# Shaping a nanobody against an alanine N-acetyltransferase

The target was the [ribosomal protein bS18]-alanine N-acetyltransferase from Sphingomonadales, and the binder was a nanobody (VHH).

Target sequence: MTEAFSPEFGESWNENQCRSMLSLPGTKLILAQTNQDYCGFIISRTVLDEEELLMIAVSPGYQKKGLGRILLKKLIENARNRGITSIFLEVRSTNKAQILYGKFGFQKIGFRKAYYTGNDAQKFDAISYRLDL

Starting nanobody: QVQLVESGGGLVQAGGSLRLSCGASGTILFILIMGWYRQASGKQRELVASIFVNGITNYADSVKGRFTISRDNAKNTVYLQMNSLKPEDTAVYYCKAYTVRGGTLNSYWGQGTQVTVSS

In silico complex, binder last:
């Protein structure tokens, strides 16, 4: 079972937020492409010897077909080849992608109660994970 | 939810130039990638050029050096400048936009615009 999710900060990123993040030093984009179509991506950021997974997204036609796992494998391989020593991420506690991260050996390293604010001022807990490479 | 409208197609002699435009409309949108595809009669649709929100471009080998893709993010518009056109560039040209929402990469096609290059 493979699902791809983006971090929730509000409901979605707008164009300016995404452009600003992609303009930061060390930001990388990994694309999954079949023949003539883009079907998924990862956005990550490198600081020193650490990599943060910022966003993963998969097209509807490729959800539940393992593309999220393939993208994550590519991120890990790329990070190892660059001498990265750890990958980390933060997700809402309800995010089902945690199952995928666990299968790759990501370890829970932190928890923040009522960290995210969603629509309607709802609060959501955040969980931080790390994978040592 | 996203509508794409192409313009700028037409008939041109070999060696000539055309500029295609594609405007995206709808609610407030994040568009990660915009691109141009083409389909000649009897052929499969193929990627011609694409441009990312951060300006990185990609081109098919058959058009490198002749075609230039560019993007006006304020207008949500993508352009394809086609120079040194050849009869083999004759096709219906389609705009495609890729949007991101909630971990899903969605895409939308335009209706297409005909480009015909006569010898």
């Amino acid at each position: 079972m493979t699902e791809a999710f983006s971090p929730e900060f509000g409901e979605s990123w707008n164009e300016n937020q995404c452009r600003s993040m992609l303009s930061l030093p060390g930001t990388k984009l990994i694309l999954a492409q079949t023949n003539q179509d883009y079907c998924g991506f990862i956005i990550s950021r490198t600081v020193l010897d650490e990599e943060e997974l910022l966003m993963i997204a998969v097209s509807p036609g490729y959800q539940k077909k393992g593309l999220g796992r393939i993208l994550l494998k590519k991120l890990i391989e790329n990070a190892r080849n660059r001498g990265i020593t750890s990958i980390f991420l933060e997700v809402r506690s309800t995010n089902k992608a945690q199952i995928l991260y666990g299968k790759f050996g990501f370890q829970k390293i932190g928890f923040r109660k009522a960290y995210y604010t969603g629509n309607d001022a709802q609060k959501f807990d955040a969980i931080s994970y790390r994978l040592d490479l | 939810q996203v509508q794409l409208v192409e313009s700028g197609g037409g008939l041109v002699q070999a060696g000539g130039s055309l500029r295609l435009s594609c405007g995206a409309s709808g609610t407030i949108l994040f568009i990660l990638i915009m691109g141009w595809y083409r389909q000649a009669s009897g052929k499969q649709r193929e990627l011609v050029a694409s441009i990312f929100v951060n300006g990185i471009t990609n081109y098919a080998d058959s058009v490198k050096g002749r075609f230039t893709i560019s993007r006006d993010n304020a207008k949500n518009t993508v352009y394809l400048q086609m120079n040194s056109l050849k009869p083999e560039d004759t096709a219906v040209y389609y705009c495609k936009a890729y949007t991101v929402r909630g971990g899903t990469l969605n895409s939308y096609w335009g209706q297409g615009t005909q480009v015909t290059v006569s010898s």

Residues are numbered sequentially along each chain, not by an antibody scheme. In the starting model, the nanobody's CDR1 and CDR2 loops reached the target helix bearing E15, C18 and R19, and the strands bearing L29, L31, Y38 and F41. CDR3 met target D37 and ran alongside target V58 to P60.

All structures and effects described here were computed, and none was confirmed by experiment. Each trial was compared with the parent sequence, the best design up to that point.

## Trial 1: G103S

G103, in CDR3, formed a backbone hydrogen bond with target V58. Compared with the parent sequence, the binder carrying G103S showed a predicted gain in affinity, and the mutation was kept.

Serine preserved that bond, and framework R71 gained a salt bridge with target E15. Serine is less flexible than glycine and may have steadied the loop, although the local contacts did not explain the gain.

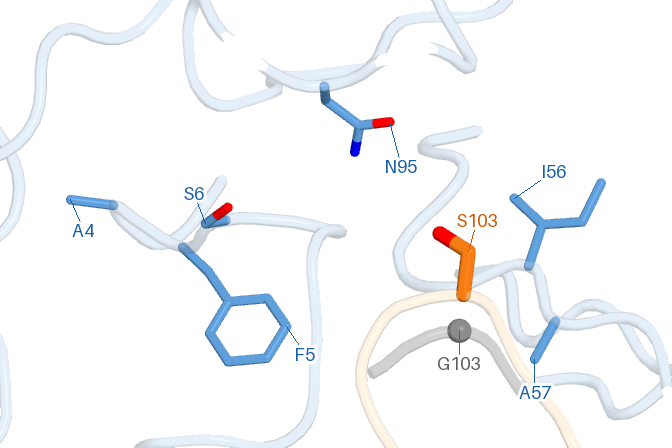
G103S near target I56, A57 and N95, with the old side chain in gray, the new one in orange and target residues in blue. Here and below, any dashes link polar atoms that lie close in one sampled model; only those that persist from model to model count as bonds in the text.

## Trial 2: L32W/V53I

L32, in CDR1, rested against target F41. V53, in CDR2, touched target E15 and R19 and hydrogen-bonded to R19 through its backbone. With L32W/V53I, predicted binding fell sharply, and the pair was discarded.

The variant could not be placed reliably on the target. Both mutations added bulk, so crowding was plausible, but neither could be blamed individually.

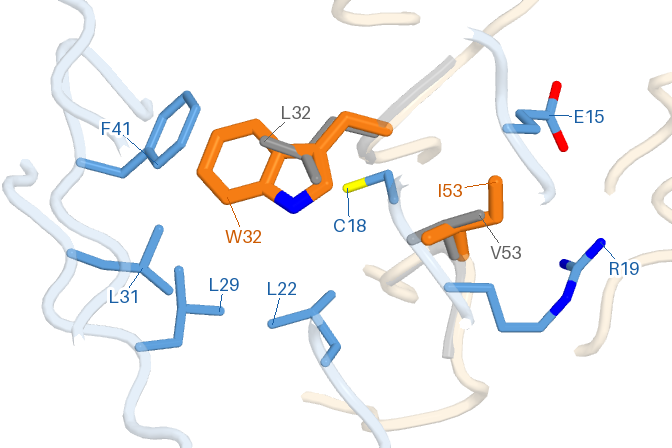
L32W/V53I overlaid on the parent's pose, near target E15, R19 and F41.

## Trial 3: K96Y/L105W

In CDR3, K96 formed a salt bridge with target D37. L105 lay against target C39, G40, F41 and S59, with a backbone hydrogen bond to V58. Binding of K96Y/L105W was predicted to be much weaker, so the parent sequence stood.

No dependable pose emerged. Tyrosine could not replace lysine's positive charge, and tryptophan may have been too large for the leucine's place.

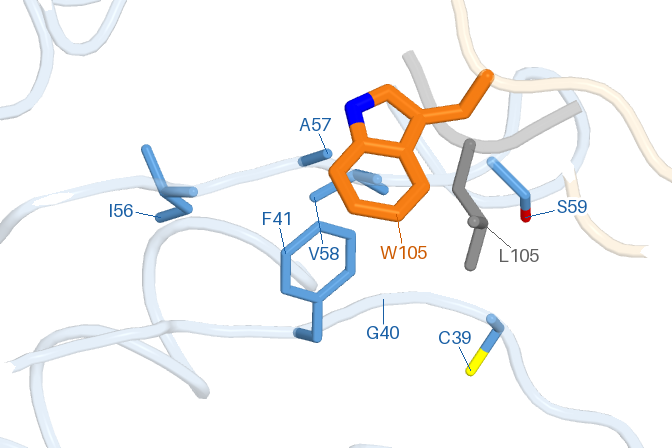
L105W overlaid on the parent's pose, beside target C39 to F41 and I56 to S59.

## Trial 4: L29Y/S103Y/L105V

L29, in CDR1, only grazed target E15. S103 and L105 both made backbone bonds with target V58, and L105 also covered target C39 to F41 and S59. The computed verdict on L29Y/S103Y/L105V was reduced binding, and it was set aside.

Y29 brushed target P7, Y103 lay against target I56, V58 and Q63, and the backbone bonds survived. V105 touched target A57 and V58 but no longer reached C39 or G40. The shorter side chain may have fitted less well, though either tyrosine could also have been responsible.

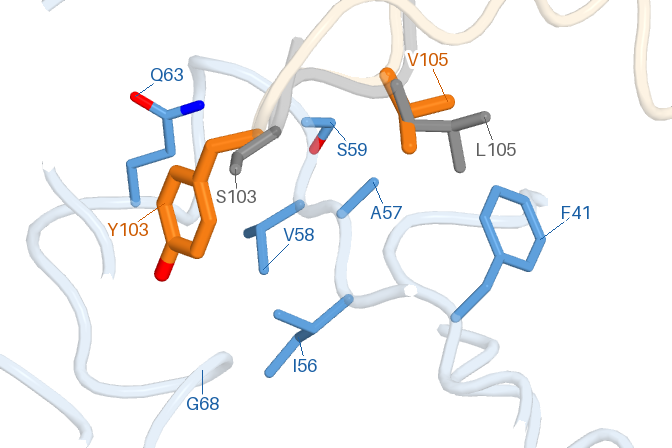
S103Y and L105V among target F41, I56 to S59 and Q63.

## Trial 5: S50L/K96L/N106D

S50, in CDR2, touched and hydrogen-bonded to target Y38. K96 paired with target D37, and N106, in CDR3, lay at the edge of target P60. Relative to the parent sequence, S50L/K96L/N106D showed a large predicted loss of affinity and was rejected.

Its position on the target was uncertain. The mutations removed a hydroxyl and a positive charge while adding a negative one, which probably suited the surface around target D37 and Y38 poorly.

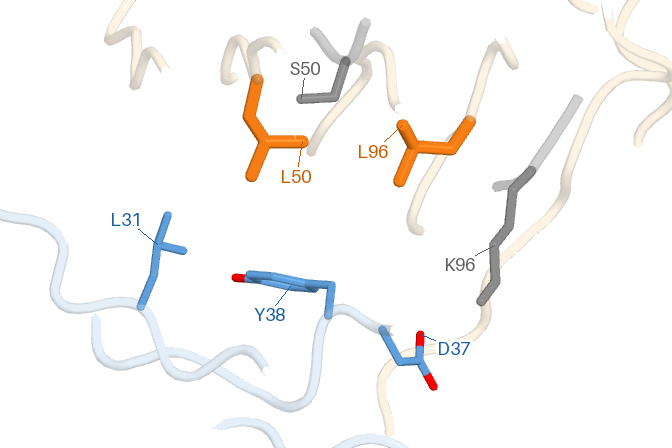
S50L and K96L beside target L31, D37 and Y38.

## Trial 6: F30I/L32W/N54W

In CDR1, F30 contacted target F9, N14, E15 and C18, and L32 contacted target F41. N54, in CDR2, touched target L22. Predicted binding went up with F30I/L32W/N54W, and this became the parent sequence.

I30 lay along target W13, N14, E15 and C18. W32 reached target F9, F41, I43 and M55, while W54 covered target L22, L29 and I43. Elsewhere, S103 gained hydrogen bonds to target N95 and the backbone of target I56.

The broad tryptophan rings probably buried more of this hydrophobic surface, although no mutation was tested alone. Since W32 was accommodated here, the loss in trial 2 may have come from V53I or from the different residues around W32.

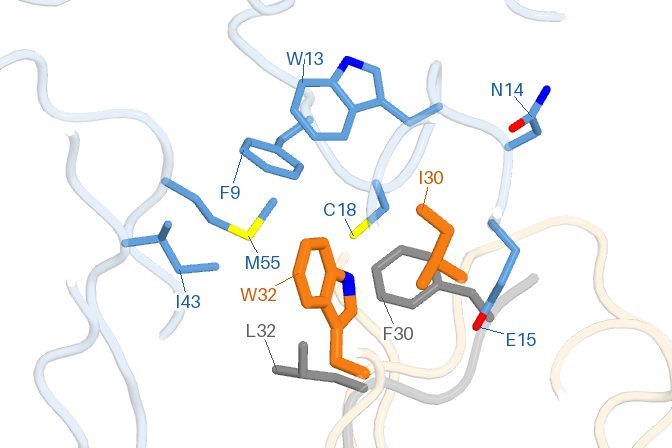
F30I and L32W among target F9, W13 to C18, I43 and M55.

## Trial 7: I33F

I33, in CDR1, leaned on target Y38. The prediction for I33F was much weaker binding, and isoleucine stayed.

F33 touched both Y38 and F41 of the target, and binder F52 regained contact with target L29. These added contacts did not explain the loss. The rigid ring may have fitted poorly where a branched aliphatic side chain sat comfortably.

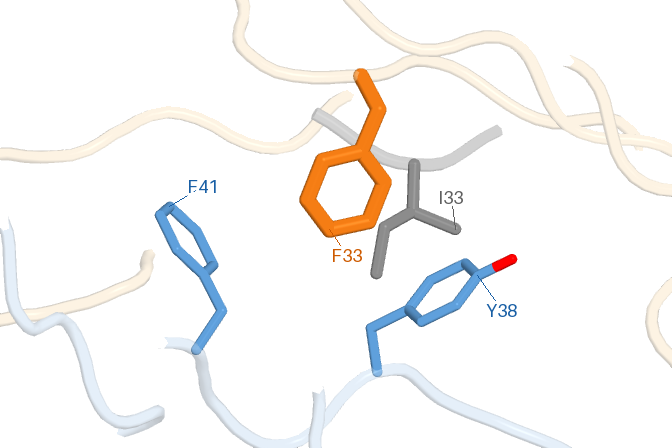
I33F next to target Y38 and F41.

## Trial 8: L105Q

L105 now lay along target A57, V58 and S59, still bonded to the V58 backbone. The verdict on L105Q was greatly reduced predicted binding, and it was not adopted.

No reliable complex was obtained. Glutamine is close to leucine in size but polar, so this single mutation suggested that the site needed a hydrophobic side chain.

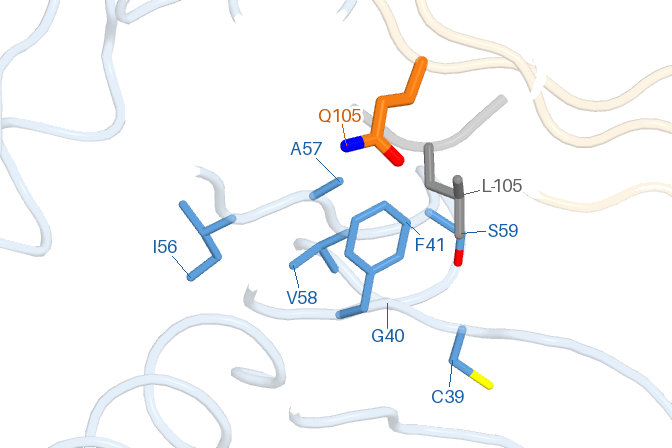
L105Q overlaid on the parent's pose, near target F41 and A57 to S59.

## Trial 9: L29A/W54D/G102Y

L29 touched target E11, and G102, in CDR3, hydrogen-bonded to that residue through its backbone. W54 covered target L22, L29 and I43. Against the parent sequence, L29A/W54D/G102Y showed a steep drop in predicted affinity and was abandoned.

The pose was unresolved. A charged aspartate on a hydrophobic patch was a likely cause, but shortening residue 29 or losing glycine's flexibility may have contributed.

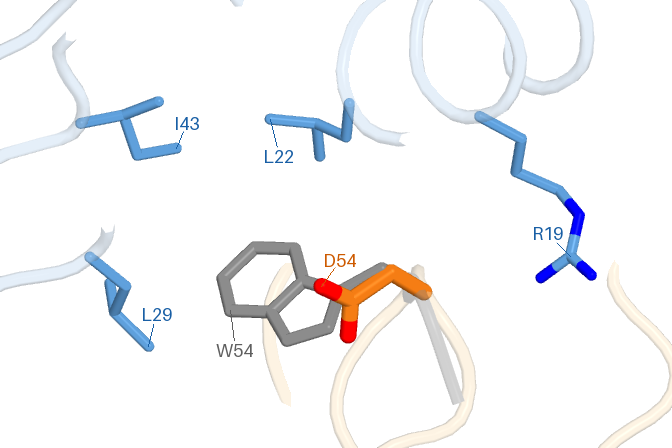
W54D overlaid on the parent's pose, facing target R19, L22, L29 and I43.

## Trial 10: I28V/K96L

I28, in CDR1, contacted target N119, and K96 held its salt bridge with target D37. With I28V/K96L, computed binding went far down, leaving the parent sequence in place.

The variant had no trustworthy placement. Every variant lacking K96 had now lost heavily, here alongside only a conservative second mutation. This pointed to the salt bridge, although K96 was never changed alone.

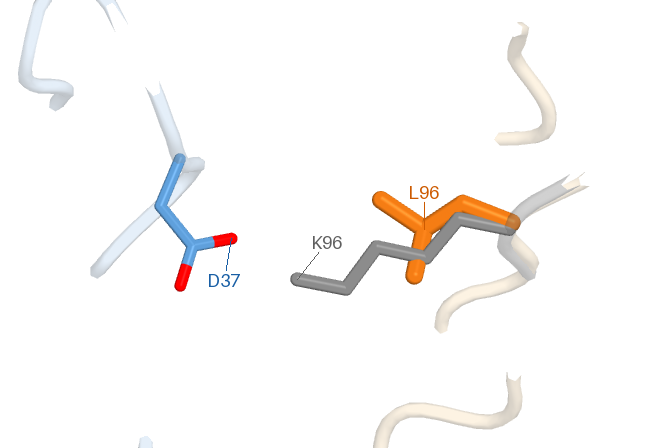
K96L overlaid on the parent's pose, opposite target D37.

## Trial 11: V100S/L105F

V100, in CDR3, sat against target F41, M55 and A57, and L105 against target A57 to S59. Binding of V100S/L105F was predicted to weaken, and neither mutation was retained.

F105 extended its contacts to target Y38 through F41, but S100 only skimmed target F41 and A57. S103 also lost its bonds to target I56 and N95. The extra aromatic contact apparently could not offset these losses.

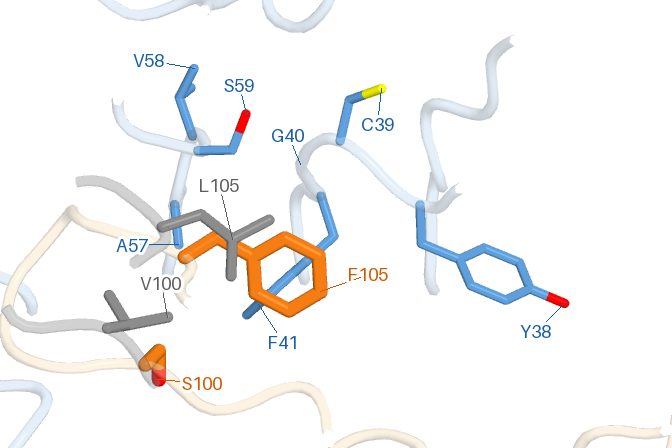
V100S and L105F near target Y38 to F41 and A57 to S59.

## Trial 12: I30R/L105Y

I30 lay along target W13, N14, E15 and C18, and L105 along target A57 to S59. The computed verdict on I30R/L105Y was severely reduced binding, and the pair was dropped.

No convincing pose was found. Although target E15 offered an opposite charge, arginine may have disrupted the close fit against the helix. Tyrosine also brought bulk and a polar hydroxyl to position 105.

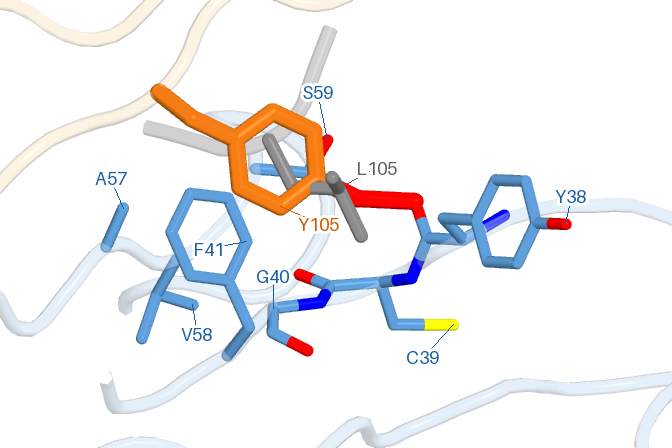
L105Y beside target Y38 to F41 and A57 to S59.

## Trial 13: F52T/Y98W/L105I

F52, in CDR2, contacted target L31 and Y38. Y98, in CDR3, hydrogen-bonded to target D37 and rested on Y38, while L105 bordered target A57 to S59. Compared with the parent sequence, F52T/Y98W/L105I showed a predicted loss of affinity and was not carried forward.

The pose shifted. W98 preserved the tyrosine's contacts and I105 added target C39 to F41, but T52 touched only target L29. Hydrogen bonds from V53 to target R19 and from S103 to target N95 disappeared. Removing the ring at position 52 may have unseated the binder, though its effect was not isolated.

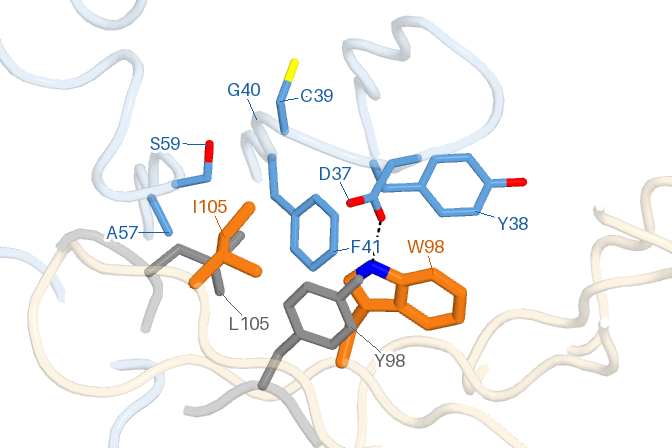
Y98W and L105I near target D37 to F41, A57 and S59.

## Trial 14: S50G/Y98F

S50 and Y98 both touched target Y38, with S50 hydrogen-bonded to it and Y98 to target D37. Predicted binding rose with S50G/Y98F, which became the parent sequence.

G50 bonded to target Y38 through its backbone, and F98 kept the ring contact. Framework Y37 gained a hydrogen bond to target D37, and I33 reached target F41, while F52 lost target Y38 and V100 lost target F41. Trimming both side chains may have let this region settle closer, with Y37 standing in for the missing tyrosine hydroxyl. The two mutations' contributions could not be separated.

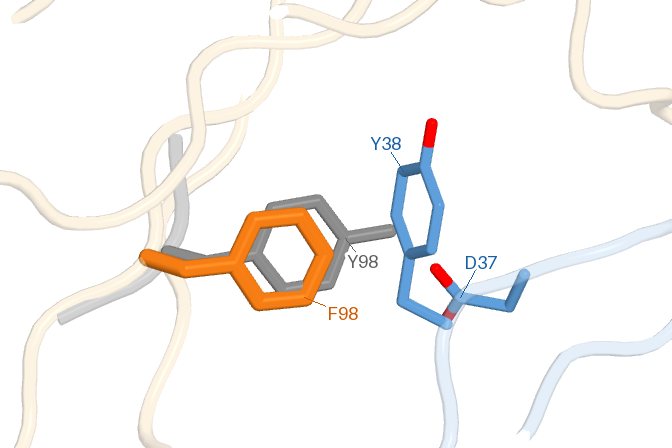
Y98F beside target D37 and Y38.

## Trial 15: I33W/R101N

I33 contacted target Y38 and F41, whereas R101, in CDR3, had no persistent target contact. The prediction for I33W/R101N was far weaker binding, and the parent sequence was retained.

The variant could not be positioned with confidence. Together with I33F, this suggested that position 33 did not suit aromatic rings, although R101N may also have mattered.

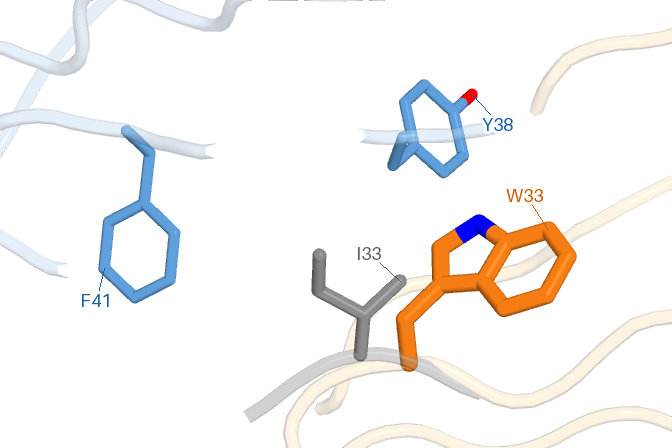
I33W overlaid on the parent's pose, near target Y38 and F41.

## The best design

The best design came from trial 14 and carried F30I/L32W/S50G/N54W/Y98F/G103S. Its interface was modelled with confidence, and it was predicted to bind far better than the starting nanobody.

Final sequence: QVQLVESGGGLVQAGGSLRLSCGASGTILIIWIMGWYRQASGKQRELVAGIFVWGITNYADSVKGRFTISRDNAKNTVYLQMNSLKPEDTAVYYCKAFTVRGSTLNSYWGQGTQVTVSS

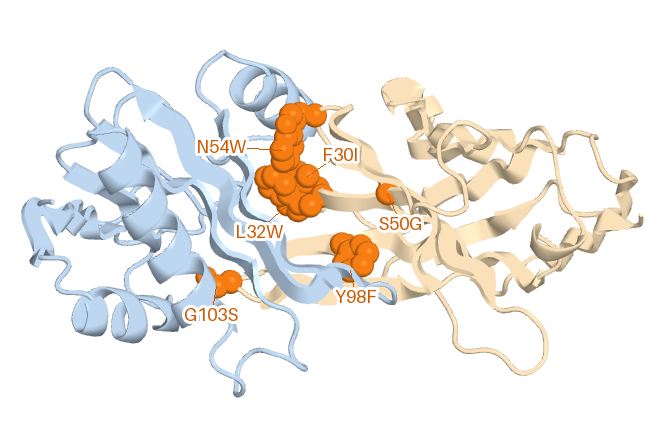
The final complex, with the target in pale blue, the binder in pale orange and side chains that differ from the start as orange spheres.

## What this target wants from a binder

The predictions favored broad hydrophobic cover of target L22, L29, F41, I43 and M55, supplied by binder W32 and W54, with I30 against the adjoining helix. Around target D37 and Y38, they favored a positive K96, an aliphatic I33, and G50 together with F98. Binder F52 covered target L29 and L31, and V53 sat against target E15.

Along target M55 to S59, they favored a hydrophobic V100, a small hydrogen-bonding S103 and leucine at 105, with the last two bonded to the backbone of target V58. No variant replacing L105 matched its parent.

The clearest things to avoid were an aromatic ring at 33 and a polar side chain at 105. Evidence from combined mutations also argued against removing the charge at 96, adding charge at 30 or 54, and placing small polar residues at 52 or 100. Extra bulk accompanied a predicted gain on the hydrophobic patch, but a wider spread of contacts did not by itself make a better design.